The starting design is a 120-residue nanobody, modelled with all three CDR loops against its target, a BPSL0067 family protein from Oxalobacteraceae.

Target sequence: MPHVYKEARQLAGHELVGSGDCVELIKAFAPGLKGVTTLAWRPGEHVVDVAHSLPVGTAIATFEDGQYPQHRTGQHAALFISSAGSGIWVMDQWKNDPKKPVVSLRHIRRQGKHLDGKWRDPSNNAEAFSVIE

Starting design: QVQLVESGGGLVQPGGSLRLSCAASGFTLSDYVASWVRQAPGEGFEWVSSILPDGYVLDGDSAKGRFTTSRDDAKNTLYLQMSNLQPEDTGVYYCATSTEWSGISDMDSWGQGTQVTVSS

Predicted structure:
Amino acid sequence: MPHVYKEARQLAGHELVGSGDCVELIKAFAPGLKGVTTLAWRPGEHVVDVAHSLPVGTAIATFEDGQYPQHRTGQHAALFISSAGSGIWVMDQWKNDPKKPVVSLRHIRRQGKHLDGKWRDPSNNAEAFSVIE
Amino acid sequence: QVQLVESGGGLVQPGGSLRLSCAASGFTLSDYVASWVRQAPGEGFEWVSSILPDGYVLDGDSAKGRFTTSRDDAKNTLYLQMSNLQPEDTGVYYCATSTEWSGISDMDSWGQGTQVTVSS
């Protein structure tokens, strides 16, 4: 079951939530994910395949082997806004980026896969995102 | 070649109206966040409004109640309909686009601007 924050567009300019980690934005605003560990997150529809009908504010994340990764880097979560150009627009936050001191809109382009079938640069690759269920 | 060209500025009396246009060429305007920004003489830039790729409009304080932002995708053109203009609205109005938006500093491309003068 997708988790939708219908007012996601209005978050642009909001001060960073919690420590500023990307998942804290999701846990604060996506109904049904508040207080839910990322270990419980499961991948739904692949975002680029359904982007034209995906509701604004749908919680999305990068998944590997059916799980939200627990790496130091290379995973991401955001609120979906729209598809445009060769990618998607999201509302997200980044803890350690001085050029991104607030919650903001970001365009994420498609980058394809490596030869081994893994998505290139998942946190910056539109094709790496699935709906959080 | 990517271009943004503003037009429609001019001299108007207080209480008057103007419609500004920003024609985009070389790219699809609706793929970006598109914004109106203005600069009064001797002042910094002030964000006026933005329109998101899906058509949702975010208004700055100066635009609320008086200015309407729209986009015509068939003409690849951004519009600012201004009403009840006052002398403090005098300035150069720019359109700008961005692939990341959290404020004015994120603008990737800018037009040359169009002068609006409201004489008191």

Numbering runs sequentially along each chain and follows no antibody scheme. In CDR1, the binder's D31 lies against target A84 and G85, and its V33 rests on target W89. CDR2 gathers around target R9, which forms a salt bridge with binder D54. CDR3 runs along a target strand, with binder T99 and W101 making backbone hydrogen bonds to target H107 and L105, while binder E100 pairs with target K100.

All structures and binding changes here are computed, and none is confirmed by measurement. Each round mutates the best design so far, and its mutations carry forward only if it improves on that design.

Problem: Say whether V33A/E100L hurts or helps binding to the target.

Solution: It is predicted to hurt. In the starting design, V33 covers target W89, and E100 forms its salt bridge while leaning on target R106. The mutations shrink the first side chain and remove the charge of the second. The variant has no reliable modelled placement, so we cannot tell which change matters.

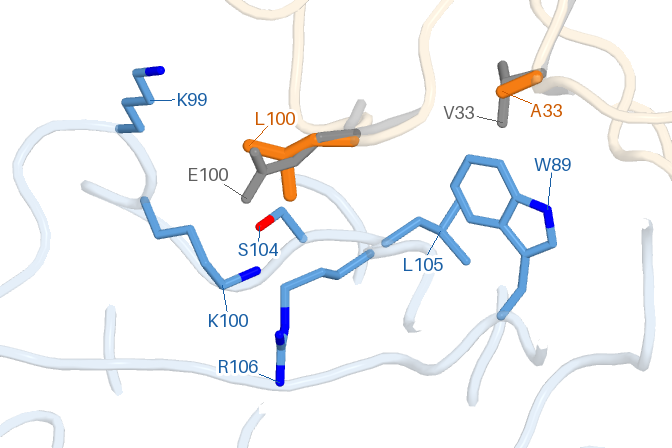
Binder mutations E100L and V33A near target W89, K100 and R106, with old side chains gray, new ones orange and target residues blue. These views use one predicted model apiece and draw its polar contacts as dashes; the discussion ignores those that don't recur across predictions.

Problem: Were the binder to carry Y56F/S98D, how would it fare relative to the starting design?

Solution: Far worse, by prediction. Y56 in CDR2 lies against target R9 and hydrogen-bonds to target Q10, and phenylalanine lacks its hydroxyl. S98 in CDR3 just grazes target W89, where aspartate might be a poorly solvated charge. Both explanations are tentative, since the variant cannot be placed with confidence.

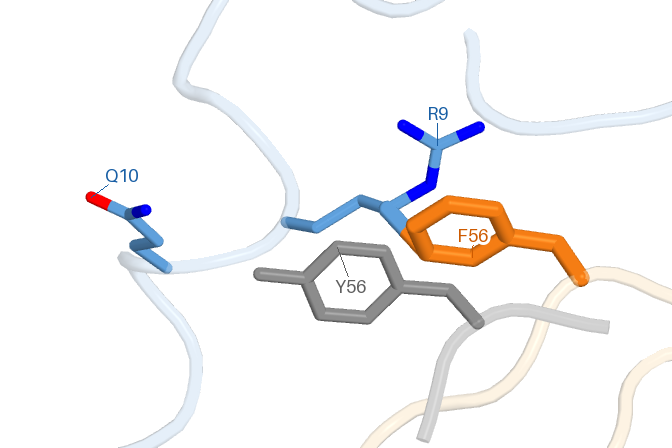
Binder mutation Y56F beside target R9 and Q10.

Problem: Does L58Y/E100L disrupt the binder's association with the target?

Solution: No, predicted association is strongly promoted, and this becomes the best design so far. L58 in CDR2 hardly reaches target R9, whereas tyrosine hydrogen-bonds to that residue's backbone and meets target L105. Binder L100 gives up the salt bridge but lies against target K99, K100 and R106, whose long carbon stems can accommodate a nonpolar neighbour.

Elsewhere, binder D31 gains hydrogen bonds to the side chain and backbone of target S86 and loses its backbone bond to target W89, while binder L52 leaves target R9. E100L also appears in the unsuccessful first round, which hints that the tyrosine matters, but neither mutation is tested alone.

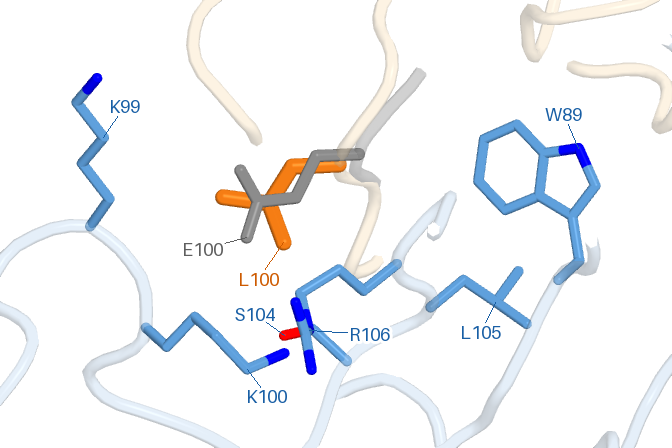
Binder mutation E100L among target K99, K100 and R106.

Problem: Would the L100T/W101T variant bind more weakly than the best design so far, or more strongly?

Solution: Much more weakly, the prediction says. Binder L100 covers the target's lysine and arginine stems, and W101 contacts target A12 and L105. Two short, polar threonines probably cannot fill that space, though no trustworthy arrangement of the complex emerges to confirm it.

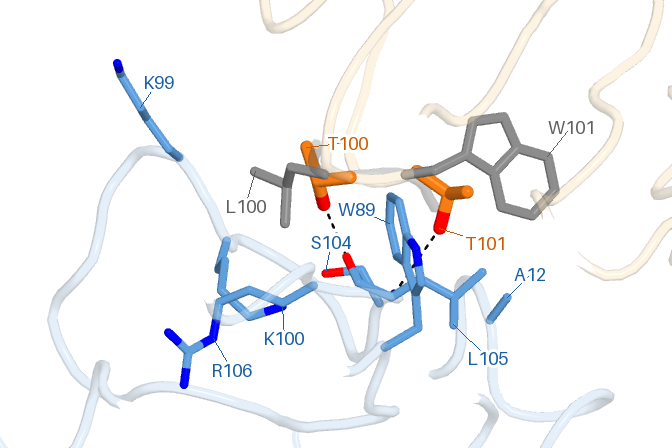
Binder mutations L100T and W101T near target A12, K100, L105 and R106.

Problem: The Y32F/S102I variant and the best design so far bind about equally. True or false?

Solution: False; the variant is predicted to bind far worse. Binder position 32 only brushes target W89 with either ring. In CDR3, isoleucine keeps the serine's contact with target S104 and adds target V102, yet binder D31 loses its hold on target S86. The added nonpolar contact may be poor payment for those hydrogen bonds.

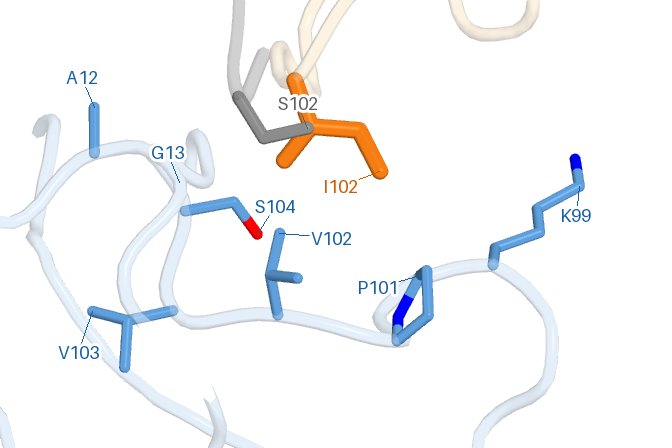
Binder mutation S102I near target G13, V102 and S104.

Problem: Does S30R/P53Y help binding or hurt it?

Solution: It hurts badly in the prediction. S30 in CDR1 skims target A84 and G85, and P53 in CDR2 fits against target A84 and W89. Both replacements are much larger, and losing proline may also loosen the loop. Crowding is plausible, but the variant's position is too uncertain to show it.

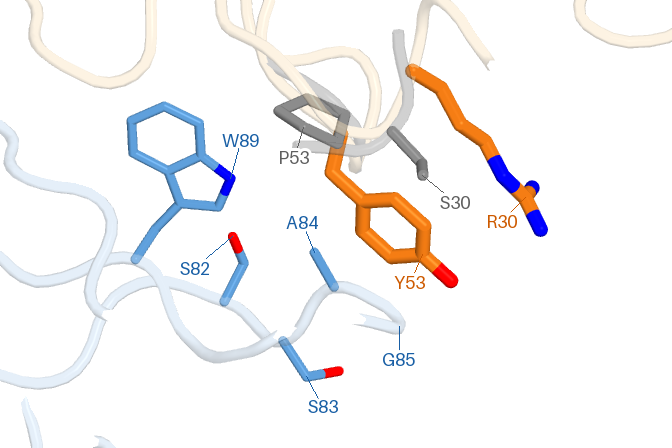
Binder mutations P53Y and S30R beside target A84, G85 and W89.

Problem: If the binder carried D31S/Y56G, how would it compare with the best design so far?

Solution: It is expected to fare far worse. Binder D31 hydrogen-bonds to target S86 and touches target G85 and H107; serine has less reach and no charge. Glycine at binder position 56 removes the whole side chain that meets target R9 and Q10. No dependable bound structure results, so we can only infer that these anchors weaken.

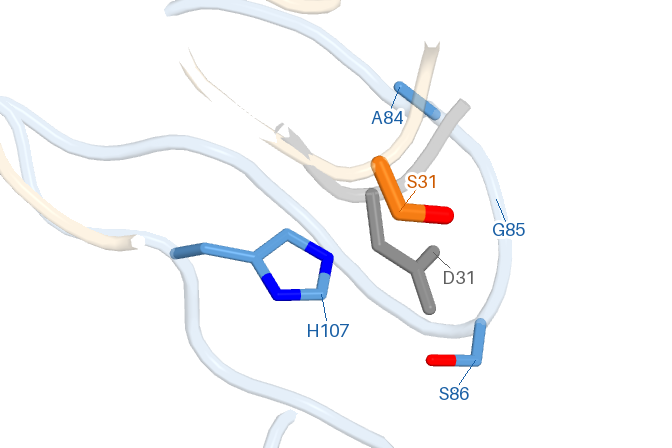
Binder mutation D31S near target G85, S86 and H107, with the variant laid onto the earlier design's pose.

Problem: Is association with the target disrupted by D31G/L52I?

Solution: Yes, predicted association suffers. Glycine gives up the aspartate's bonds to target S86 and only grazes target W89 and H107. In CDR2, L52 sits against target L105, while isoleucine, branching closer to the backbone, makes just glancing contact there. Shape may matter even between side chains of equal size.

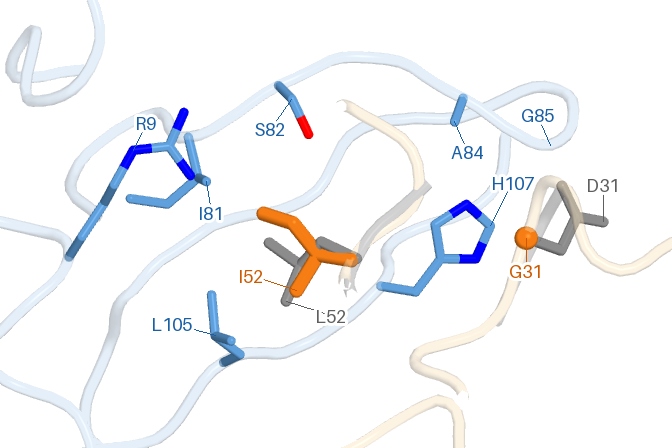
Binder mutations D31G and L52I near target R9, G85, L105 and H107.

Problem: Would D31H/L100Q make binding weaker or stronger than in the best design so far?

Solution: Far weaker, as computed. Binder H31 contacts target A84 and G85 and recovers the backbone bond to target W89, but lacks the bonds to target S86. Binder Q100 trades leucine's broad packing for a hydrogen bond to the backbone of target K99, and binder Y58 slips off target L105. The new polar bonds apparently do not cover the losses.

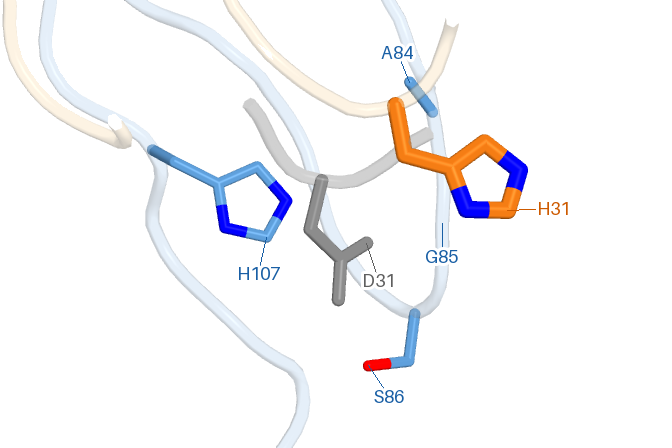
Binder mutation D31H beside target A84, G85, S86 and H107.

Problem: Suppose we claim that D31V/L100T leaves binding about the same. True or false?

Solution: False; modelled binding is far worse. Binder V31 touches target G85 and bonds through its backbone to target W89, but its side chain cannot hydrogen-bond to target S86. Binder T100 retains target R106 and loses both lysines, suggesting that it is too short for this patch.

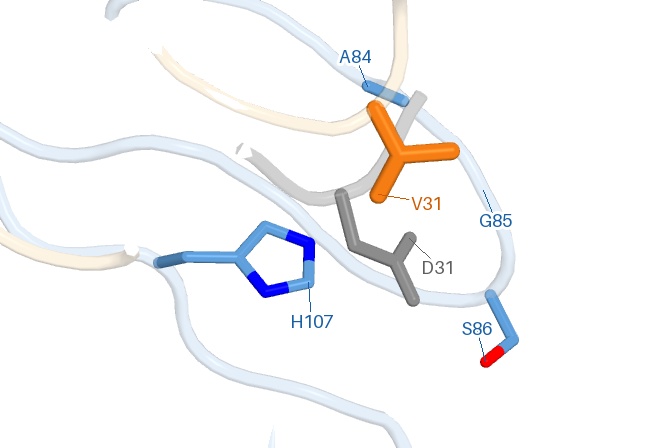
Binder mutation D31V beside target A84, G85, S86 and H107.

Problem: Say whether V33A/V57T hurts or helps.

Solution: It helps predicted binding, and both mutations join L58Y/E100L in the best design so far. Alanine still touches target W89, and binder D31 regains its backbone bond to that residue while keeping target S86. Position 57 in CDR2 has no lasting target contact before or after. Perhaps the smaller alanine lets CDR1 settle closer, but V33A is also part of the losing pair in the first round, so any benefit may depend on its company or belong to V57T.

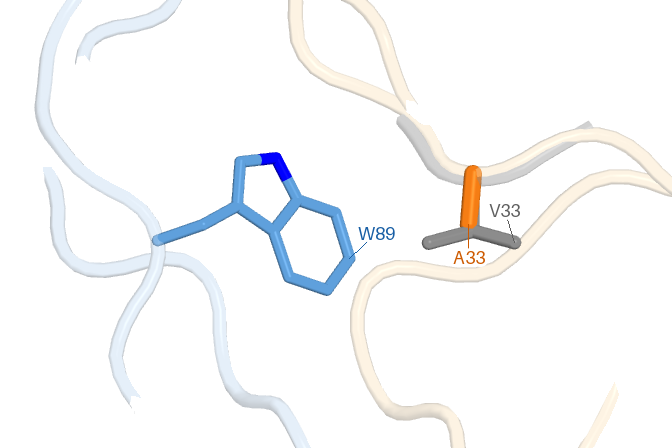
Binder mutation V33A beside target W89.

Problem: Were the binder to carry D54H/W101M, how would it fare against the best design so far?

Solution: Far worse, according to the prediction. Binder D54 pairs with the positive charge of target R9; histidine loses that salt bridge and bonds to the backbone of target S83 instead. Binder M101 keeps the packing and backbone bond with target L105 but exchanges target A12 for W89. Nearby contacts shift too, so the lost charge pair is a likely cause but an unproven one.

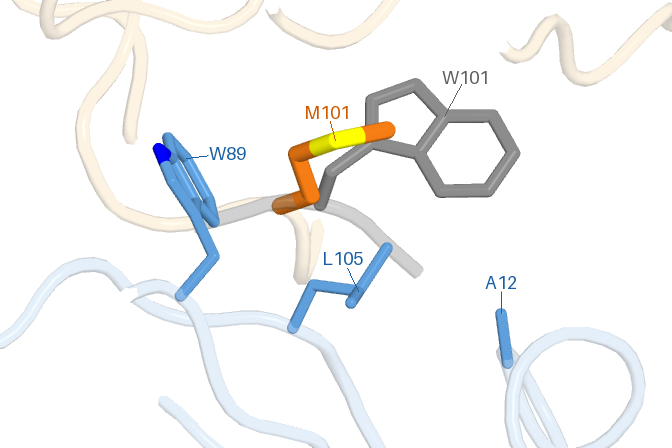
Binder mutation W101M among target A12, W89 and L105.

Problem: Does D31L/S102T disrupt association?

Solution: Yes, severely, in the computed result. Leucine resembles aspartate in outline, but at binder position 31 it keeps only the contact with target G85, losing the hydrogen bonds to target S86 and W89. Binder T102 still meets target S104 but lacks the backbone bond that S102 now makes to target G13. Both sites seem to lose useful polar attachments.

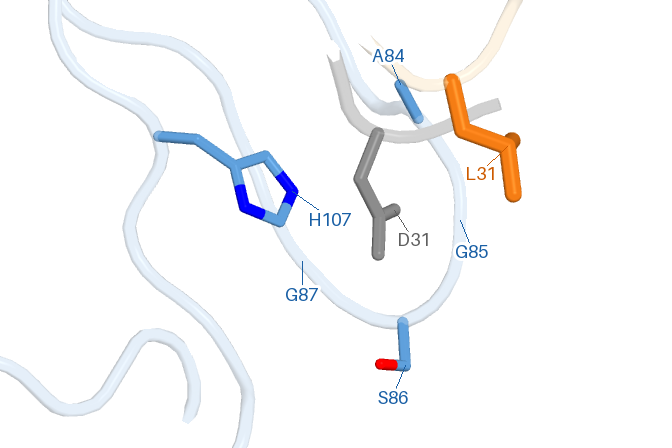
Binder mutation D31L near target G85, S86 and H107.

Problem: Would the L100E/S102T variant bind more strongly than the best design so far, or more weakly?

Solution: Much more weakly, by prediction. Restoring glutamate at binder position 100 does not restore the original salt bridge: it rests only on target R106. Binder T102 again lacks the bond to target G13, and binder D31 loses its backbone bond to target W89. Opposite charges nearby do not guarantee a pairing, though S102T may share the blame.

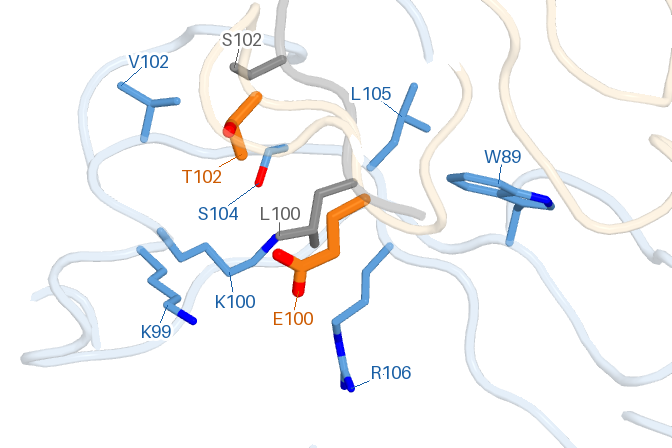
Binder mutations L100E and S102T near target K99, K100, S104 and R106.

Problem: The T99P/D106M variant binds about as well as the best design so far. True or false?

Solution: False; it is predicted to bind worse. In CDR3, proline preserves the backbone bond to target H107 but loses threonine's packing against that residue. Methionine lies along target K99, which binder D106 scarcely touches, but it removes a negative charge near that lysine. Binder D31 also loses some contact with target S86 and W89, and together these losses may outweigh the gain.

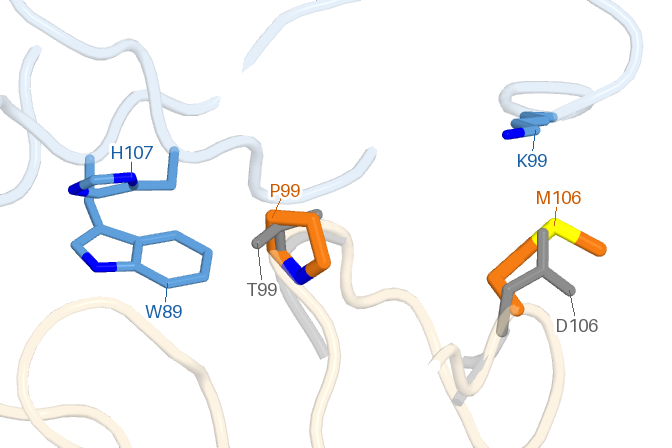
Binder mutations T99P and D106M near target W89, K99 and H107.

Problem: Does S98W/S105L hurt binding or help it?

Solution: It is predicted to help, and both CDR3 mutations are kept. Where binder S98 hardly reaches target W89, tryptophan spans target W89 and L105, a nonpolar surface suited to its broad ring. The binder's own position 105 makes no consistent contact as serine or leucine. Around them, binder Y58 gains target A12, binder S102 shifts from target S104 to K99, and binder W101 stops packing against target L105 but keeps its backbone bond. W98 is the likelier contributor, although it is not tested alone.

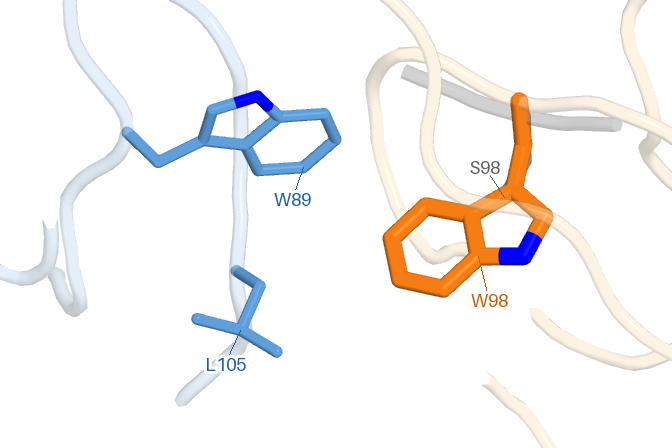
Binder mutation S98W beside target W89 and L105.

The best design overall carries V33A/V57T/L58Y/S98W/E100L/S105L. It is predicted to bind far better than the starting design, and its interface is modelled with confidence.

Final design: QVQLVESGGGLVQPGGSLRLSCAASGFTLSDYAASWVRQAPGEGFEWVSSILPDGYTYDGDSAKGRFTTSRDDAKNTLYLQMSNLQPEDTGVYYCATWTLWSGILDMDSWGQGTQVTVSS

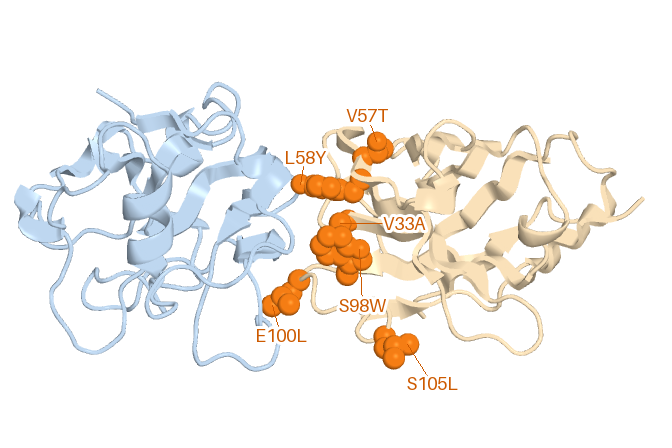
The final complex, with the target pale blue, the binder pale orange and side chains that differ from the start as orange spheres.

What, then, does this target want from a binder? The predictions favor nonpolar cover for target W89 and L105, supplied by binder A33, L52, P53 and the large rings of Y58 and W98. They favor polar anchors around that core: binder D31 for the target loop at S86, binder D54 for target R9, and binder tyrosines 56 and 58 for hydrogen bonds to target Q10 and the R9 backbone. In CDR3, they favor T99 and W101 pairing with the target strand, leucine at 100 against the lysine and arginine stems, and a small serine at 102.

They disfavor replacing binder D31, removing the charge at 54 or the tyrosine at 56, adding bulk at 30, 53 or 102, putting polar residues at 100, and shrinking W101. Because every round changes two residues, these preferences are inferences, firmest where several different replacements agree, as at binder positions 31 and 100.